# Side-chain swaps in a nanobody against a DUF4180 protein

The target is a DUF4180 domain-containing protein from an uncultured Porphyromonas species.

Target sequence: MKVQTHQVGGRLLAEILSDQVILGTVEDALDLIGNMSYQGFDGVMVYEHNVPPEFFVLRNRLAGEILQKFAQYALSLTLIGDFGPYASPSLRDFIRESNARGQIRFVSTLEEALR

Starting nanobody, numbered sequentially along the chain: QVQLVESGGGLVQAGGSLRLSCAASGNISGIAVMGWYRQTPGSQRELVATIRGFLRGGAGNTNYVDSVKGRFTISGDNAKNTVYLQMSSLKPEDTAVYYCNLLGLRFPKREEYDYWGQGTQVTVSS

Here is the predicted structure of the unmutated complex.
Amino acid sequence: MKVQTHQVGGRLLAEILSDQVILGTVEDALDLIGNMSYQGFDGVMVYEHNVPPEFFVLRNRLAGEILQKFAQYALSLTLIGDFGPYASPSLRDFIRESNARGQIRFVSTLEEALR
Amino acid sequence: QVQLVESGGGLVQAGGSLRLSCAASGNISGIAVMGWYRQTPGSQRELVATIRGFLRGGAGNTNYVDSVKGRFTISGDNAKNTVYLQMSSLKPEDTAVYYCNLLGLRFPKREEYDYWGQGTQVTVSS
Repeated sequence: MKVQTHQVGGRLLAEILSDQVILGTVEDALDLIGNMSYQGFDGVMVYEHNVPPEFFVLRNRLAGEILQKFAQYALSLTLIGDFGPYASPSLRDFIRESNARGQIRFVSTLEEALR
Repeated sequence: QVQLVESGGGLVQAGGSLRLSCAASGNISGIAVMGWYRQTPGSQRELVATIRGFLRGGAGNTNYVDSVKGRFTISGDNAKNTVYLQMSSLKPEDTAVYYCNLLGLRFPKREEYDYWGQGTQVTVSS
């Protein structure tokens, strides 16, 4: 798994460069959290294709369980992609609230992720 | 097995200051988030502040609940495996038992572990 390091405002952010699903289960989240935190990253950026489509179906709880682990271990997570195809009123509200808090962000470009 | 020992609580007048300490001992491996929670009788424990990353020699990444921002500061001393909560401008509503917490993750085993101190009373008189 390739990782590109970015330094933004005194924070160290890891961009995950993979064409695979890497956050498919809570166990995957713990592996990523442990590895990135141990290396000193303050946050992790993944792409939309790095999560399964089920991630965006809020009623199946997969996203909530994964995101709770990032919150518990105080490692920020940013998802980069086009979330329009998954659009529902509940997902839009969730994304808006999550972006306002800033711990978990949904953005459309790497440039936005680095702001 | 990890043990957390809090100290530094006590009685203080409103507007005063206290410094809490939490010394950690035992098998601390992997990554850890340490923090302070507080509880009044009949209520759930409330998060006060957390620090991540200080155990490996850095300054650590800190977070605070809104009600204590600007008044409380969490910090760590890696050499002593100790986390501190500097409390200033104390108010009667800060009166509670303060608990130290360590949430850890050992990898690649994916072993989560969670330990709590015994608590230290902070009482702020008006």

All structures, and every verdict on how a swap affects binding, are computed rather than measured.

## R110L

In the binder's CDR3, R110 lies against target E27 and D31, hydrogen-bonding to the backbone of the first and forming a salt bridge with the second. Leucine here is predicted to improve binding, and the variant becomes the running best. L110 meets both residues without either polar bond, suggesting that those bonds did little to repay the cost of immobilizing a flexible arginine.

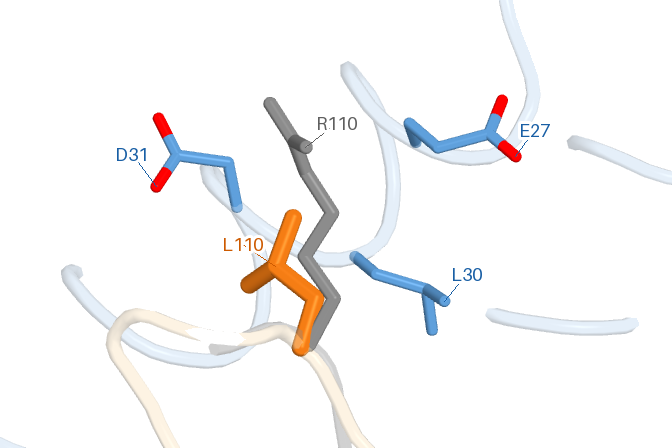
R110L beside target E27, L30 and D31, with the old side chain gray, the new one orange and target residues blue. Only one of the repeated predictions is pictured each time, with dashes for its possible hydrogen bonds; the text counts only contacts that most of the models share.

## R56W + L103T + L105H

Binder R56 in CDR2 hydrogen-bonds to target Y38. In CDR3, L103 rests on target Q72 and Y73, and L105 on L30 and Y73. Together the swaps are predicted to impair binding severely, and no reliable complex emerges. Making two nonpolar contacts polar is a plausible cause, though no swap can be blamed individually.

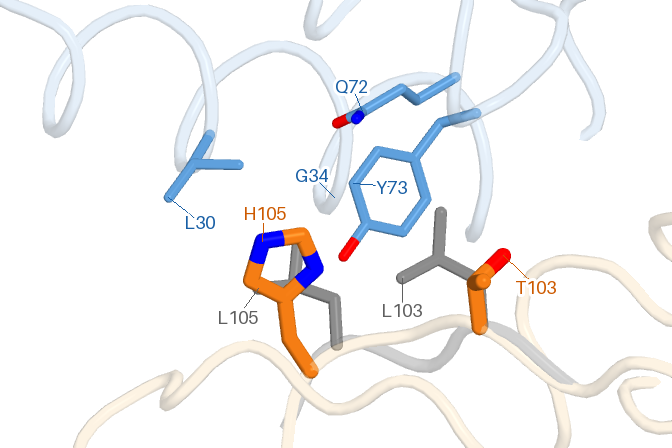
L103T and L105H laid onto the earlier pose, near target L30, G34, Q72 and Y73.

## R106S

R106 belongs to the binder's CDR3 and has no consistent partner on the target. Serine is predicted to impair binding. It makes no lasting contact either, while binder L110 loses touch with target E27, so the effect may travel through the shape of the loop.

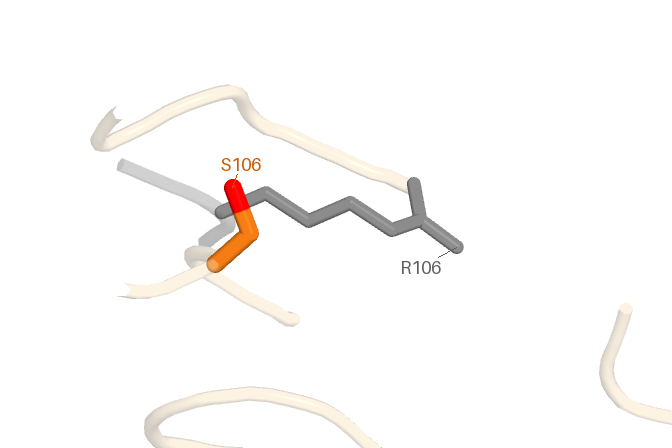
R106S, with no target residue near enough to draw.

## L110I

The running best places L110 against target E27 and D31. With isoleucine, predicted binding is essentially unchanged, and leucine stays. I110 keeps target D31 and trades E27 for L30, apparently an even exchange between nonpolar side chains of equal size.

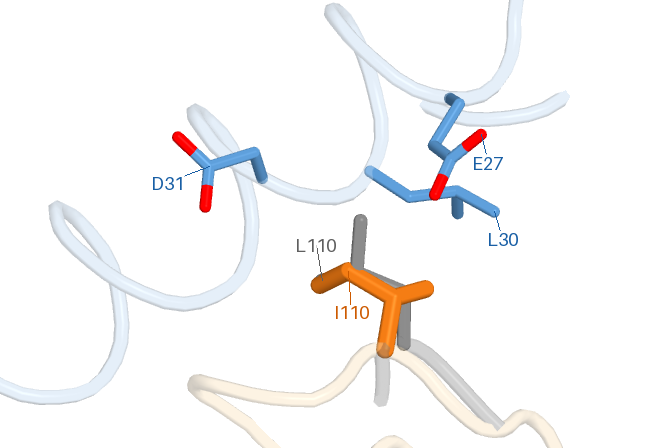
L110I with target E27, L30 and D31.

## R52G + G104S + E112D

Binder R52 in CDR2 pairs with target D42 and hydrogen-bonds to the backbone of F41 and A74. In CDR3, the G104 backbone bonds to target Y73, while E112 touches L30, bonds to Y73 and forms a salt bridge with K69. The combination is predicted to impair binding greatly, leaving the binder's placement uncertain. Glycine removes arginine's reach, aspartate shortens glutamate's, and serine may constrain the loop; any of these could contribute.

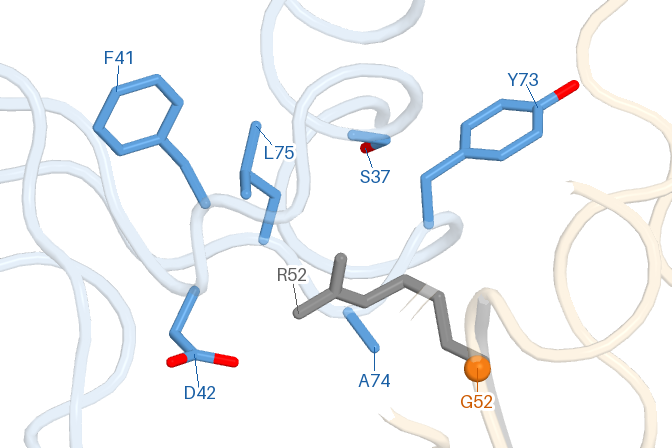
R52G laid onto the earlier pose, among target S37, F41, D42, Y73, A74 and L75.

## R52K + R56N + G58R

All three positions lie in the binder's CDR2. R52 engages target F41, D42 and A74, R56 bonds to Y38, and G58 has no regular contact. This variant is predicted to improve binding, and all three swaps carry forward.

K52 hydrogen-bonds to target S37 and the backbone of Y73 and A74. N56 lets go of the target, and R58 grazes target Y38, Q39 and G40. Lysine's compact charged tip may suit that cluster of oxygen atoms, but the gain belongs to the set.

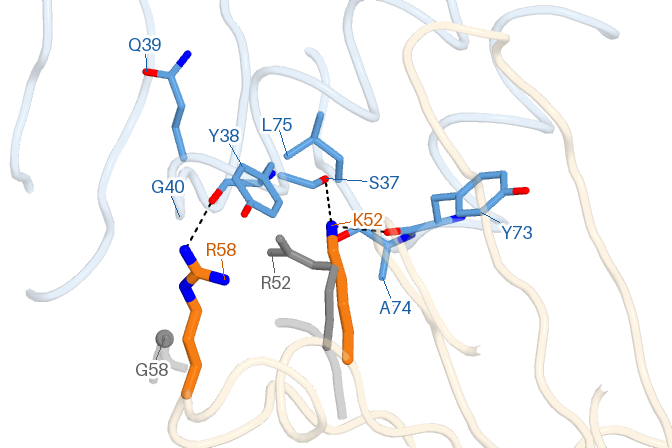
R52K and G58R near target S37, Y38, Q39, G40, Y73 and A74.

## L103G

Binder L103 covers Q72 and Y73 on a target helix. Removing its side chain is predicted to impair binding sharply. No dependable bound arrangement is found, which suggests that leucine provides an important nonpolar anchor, steadies CDR3, or both.

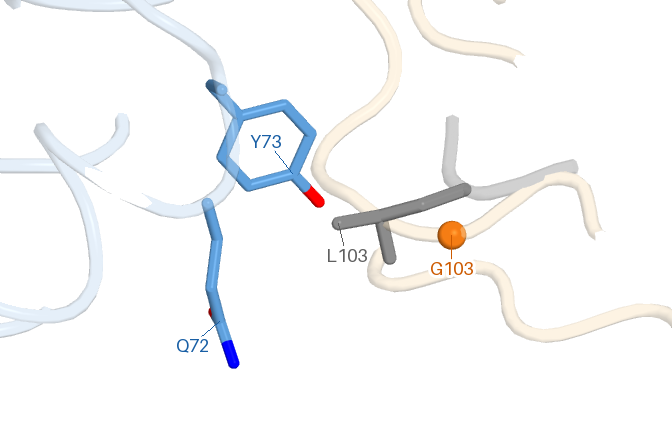
L103G laid onto the earlier pose, beside target Q72 and Y73.

## G104M + L110W + E112M

Within the binder's CDR3, G104 bonds through its backbone to target Y73, L110 touches E27 and D31, and E112 engages L30, K69 and Y73. The three swaps are predicted to impair binding.

M104 only brushes target Y73, and M112 meets K69 and Y73 without polar bonds. W110 spreads over target D31, G34, N35 and Y38, hydrogen-bonding to N35. Binder L105 gains target I33, while binder F107 loses G34 and Y38. The lost interactions may outweigh the added surface.

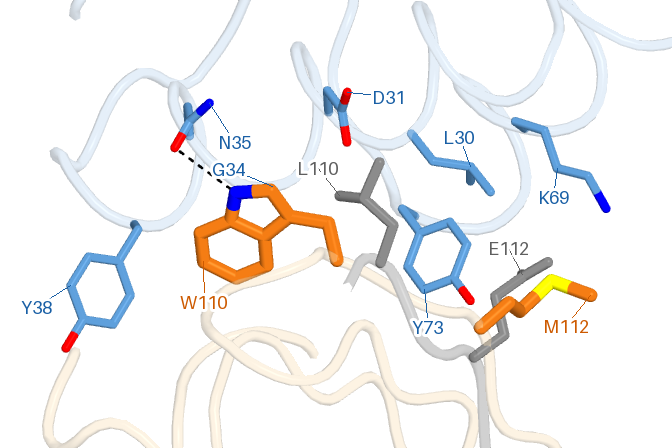
L110W and E112M with target L30, D31, G34, N35, Y38, K69 and Y73.

## L110W

Here binder L110, which touches target E27 and D31, is the only residue changed. Tryptophan is predicted to improve binding and joins the running best.

W110 again covers target D31, G34, N35 and Y38 and bonds to N35. Binder L105 gains target I33, and F107 gives up only G34. Having no side chain, target G34 probably leaves room on the helix for a broad ring. The result also points to G104M, E112M or both as the liability in the preceding variant.

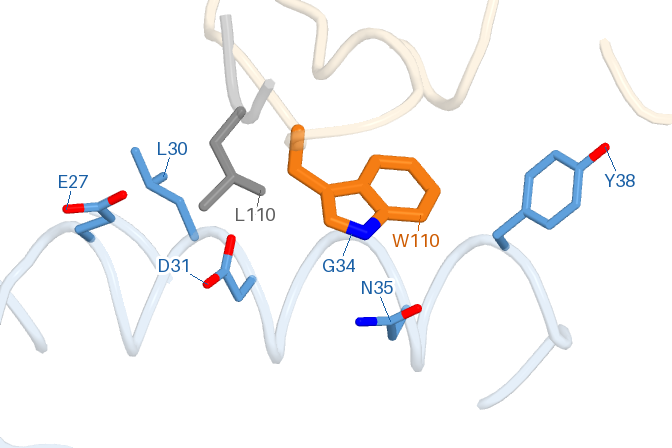
L110W against target E27, L30, D31, G34, N35 and Y38.

## W110G

Binder W110 spans the target helix from D31 to Y38. Cutting it back to glycine is predicted to impair binding greatly. G110 offers just a backbone hydrogen bond to target D31; elsewhere, binder L105 gains target G34 and binder I31 loses Y73. A backbone bond seems a poor substitute for the ring's coverage.

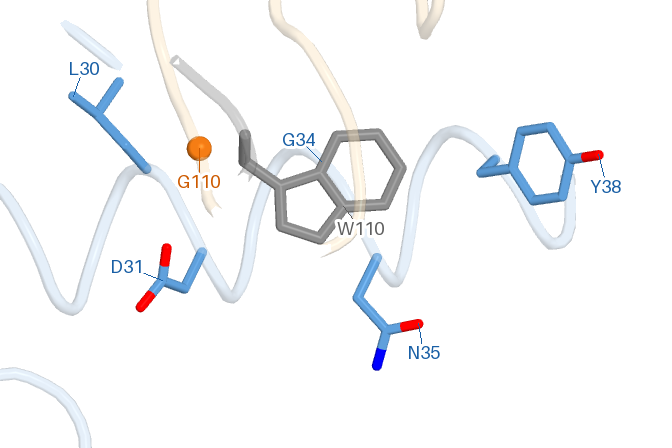
W110G with target L30, D31, G34, N35 and Y38.

## G30A

G30, in the binder's CDR1, lightly brushes target Y38. Adding a methyl group is predicted to impair binding. A30 has no stable contact, binder I31 loses target Y73, and binder K52 loses its bond to S37. Glycine may permit a backbone shape that positions these nearby residues.

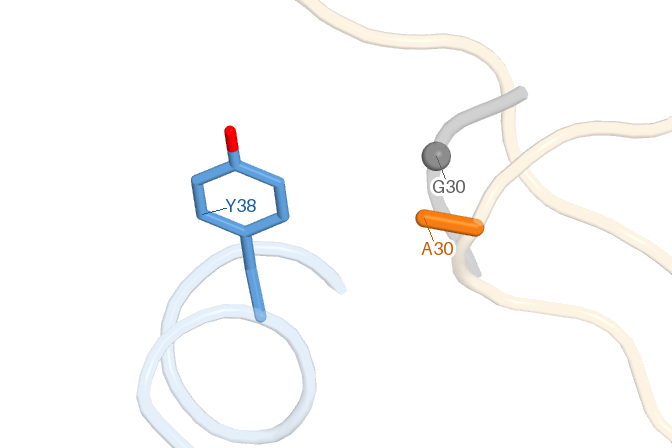
G30A beside target Y38.

## W110R

This swap returns the starting arginine to binder position 110, where tryptophan contacts target D31, G34, N35 and Y38. It is predicted to impair binding severely. The binder sits differently, and R110 finds no lasting partner. A flexible, charged chain apparently cannot hold this stretch of helix as the ring does.

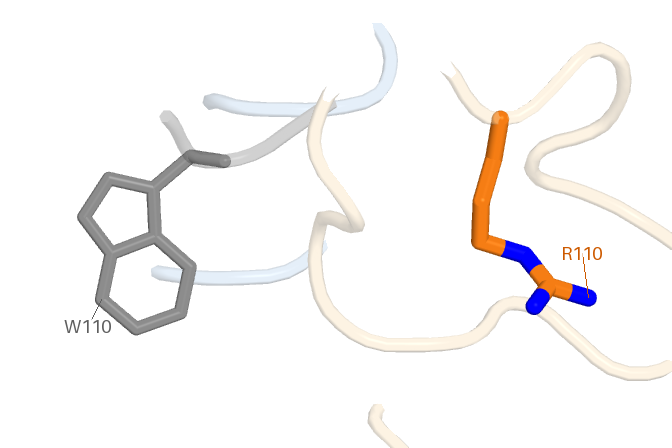
W110R with the old binder laid onto the new pose and no target residue within drawing range.

## G30M + F107Y + K109S

Binder G30 grazes target Y38, while in CDR3 F107 leans on Y38 and K109 just reaches D31. Changing all three is predicted to impair binding.

Y107 and S109 keep their predecessors' contacts, but M30 makes none consistently. Binder I31 gains target G34, and K52 again loses its bond to target S37. The resemblance to G30A casts suspicion on losing glycine, without clearing the other swaps.

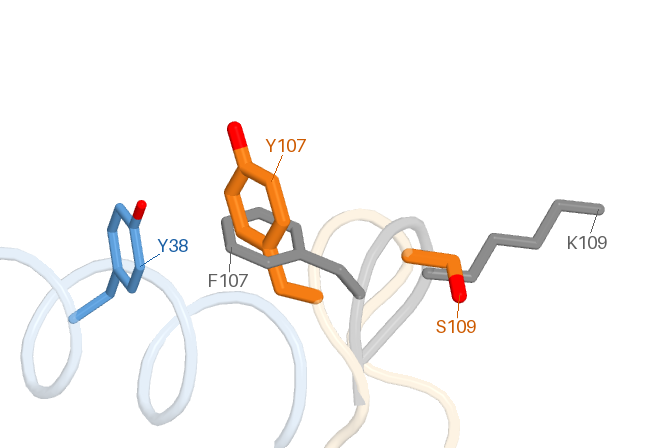
F107Y and K109S with target Y38.

## L105R

Binder L105 nestles against target L30, I33 and Y73. Arginine in its place is predicted to impair binding greatly. R105 has no settled contact, and the binder shifts: its I31 leaves target S37, Y38 and Y73, its A32 meets G34 and Y38, and its Y37 bonds to the backbone of Q72. The largely nonpolar patch probably cannot accommodate a buried charge.

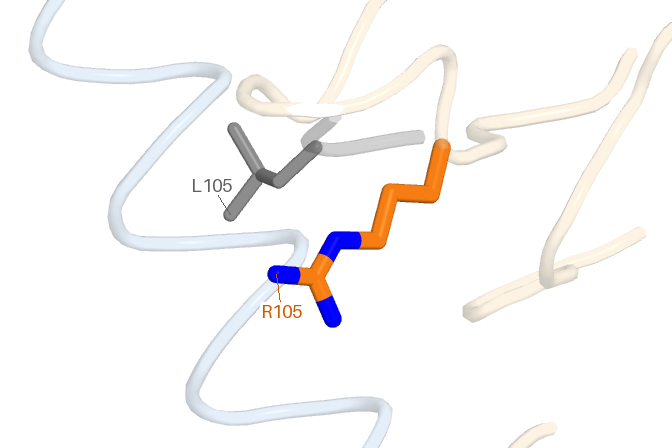
L105R with the old binder laid onto the new pose and no target residue close enough to show.

## W110F

Binder W110 lies along target D31, G34, N35 and Y38 and hydrogen-bonds to N35. The smaller aromatic phenylalanine is predicted to impair binding sharply. F110 retains target D31, G34 and N35 but loses Y38 and the hydrogen bond. Binder I31 also loses target Y73, and L105 loses I33. Tryptophan's reach and ring NH thus appear to matter beyond aromatic character alone.

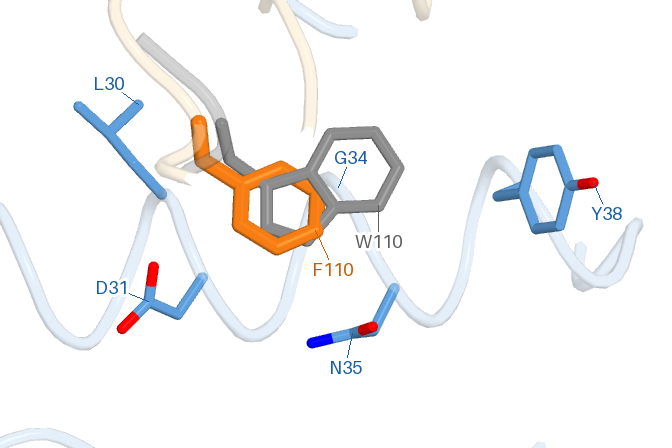
W110F beside target L30, D31, G34, N35 and Y38.

## V33L + L103Y + L105T

Binder V33 in CDR1 joins L103 and L105 around target Y73, with the leucines also reaching Q72, L30 and I33. These swaps are predicted to impair binding severely, and the binder cannot be placed with confidence. Two larger residues may crowd the target tyrosine while threonine supplies less nonpolar surface, but their effects cannot be separated.

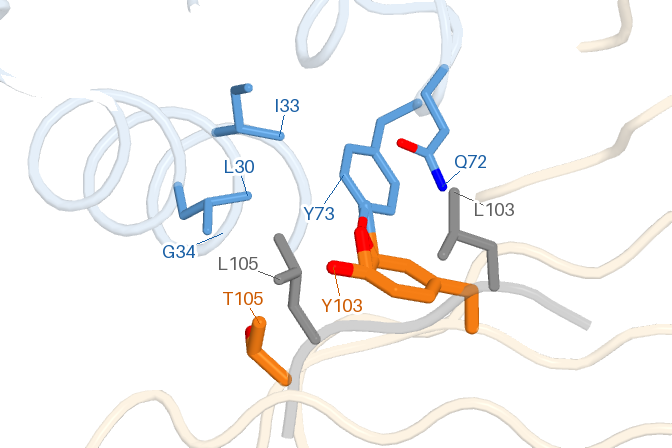
L103Y and L105T with target L30, I33, G34, Q72 and Y73.

## L103G alongside W110

In the running best, which now carries W110, L103 still rests on target Q72 and Y73. Glycine is once more predicted to impair binding greatly. G103 makes no persistent contact, and target Y73 loses both binder I31 and the backbone bond from G104. Leucine seems to organize its neighbors as well as touching the target itself.

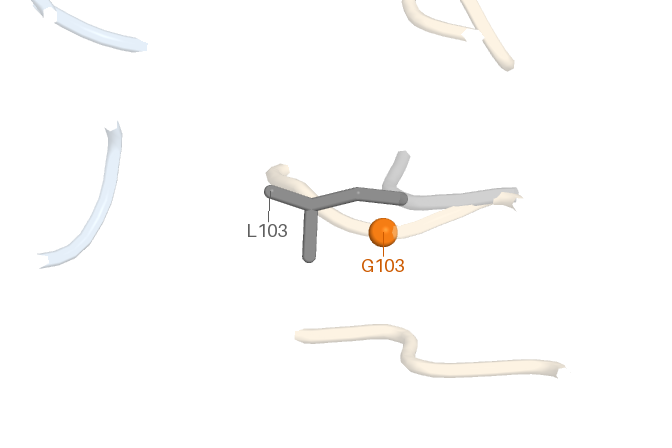
L103G with the old binder laid onto the new pose and no target residue near enough to appear.

## The resulting design: R52K + R56N + G58R + R110W

The best design overall is the L110W variant, which inherits the three CDR2 swaps. Relative to the start, its changes are predicted to improve binding greatly.

Final sequence: QVQLVESGGGLVQAGGSLRLSCAASGNISGIAVMGWYRQTPGSQRELVATIKGFLNGRAGNTNYVDSVKGRFTISGDNAKNTVYLQMSSLKPEDTAVYYCNLLGLRFPKWEEYDYWGQGTQVTVSS

In its confidently modelled interface, binder R58 rests on target G40, hydrogen-bonds to that backbone and forms a salt bridge with D42, the original partner of binder R52.

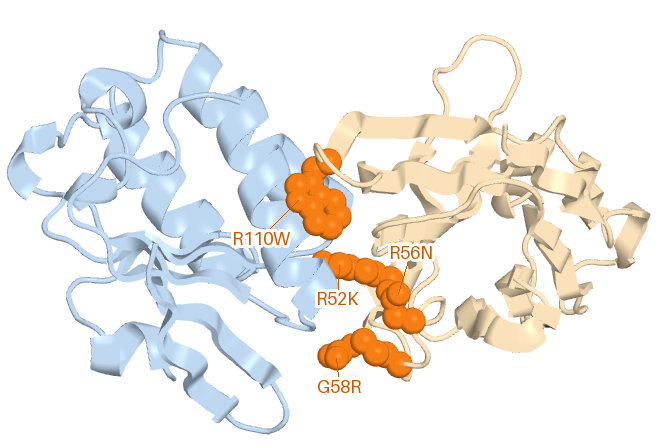
The whole final complex, with the target pale blue, the binder pale orange and side chains that differ from the start as orange spheres.

## What this target wants from a binder

The predictions favor nonpolar side chains around target Y73, supplied by binder I31, V33, L103 and L105, with single swaps supporting both leucines. At binder position 110 they favor tryptophan, which covers the helix around target G34 and bonds to N35.

Polar contacts complete the modelled interface: K52 to target S37 and nearby backbone, R58 to D42, the G104 backbone to Y73, and E112 to K69 and Y73. Support for these comes only from combined swaps.

The predictions argue against a positive charge at binder position 105, glycine at 103, or exchanging W110 for glycine, arginine or even phenylalanine. They also favor keeping binder G30 and R106, which make little or no contact but may shape the loops that do.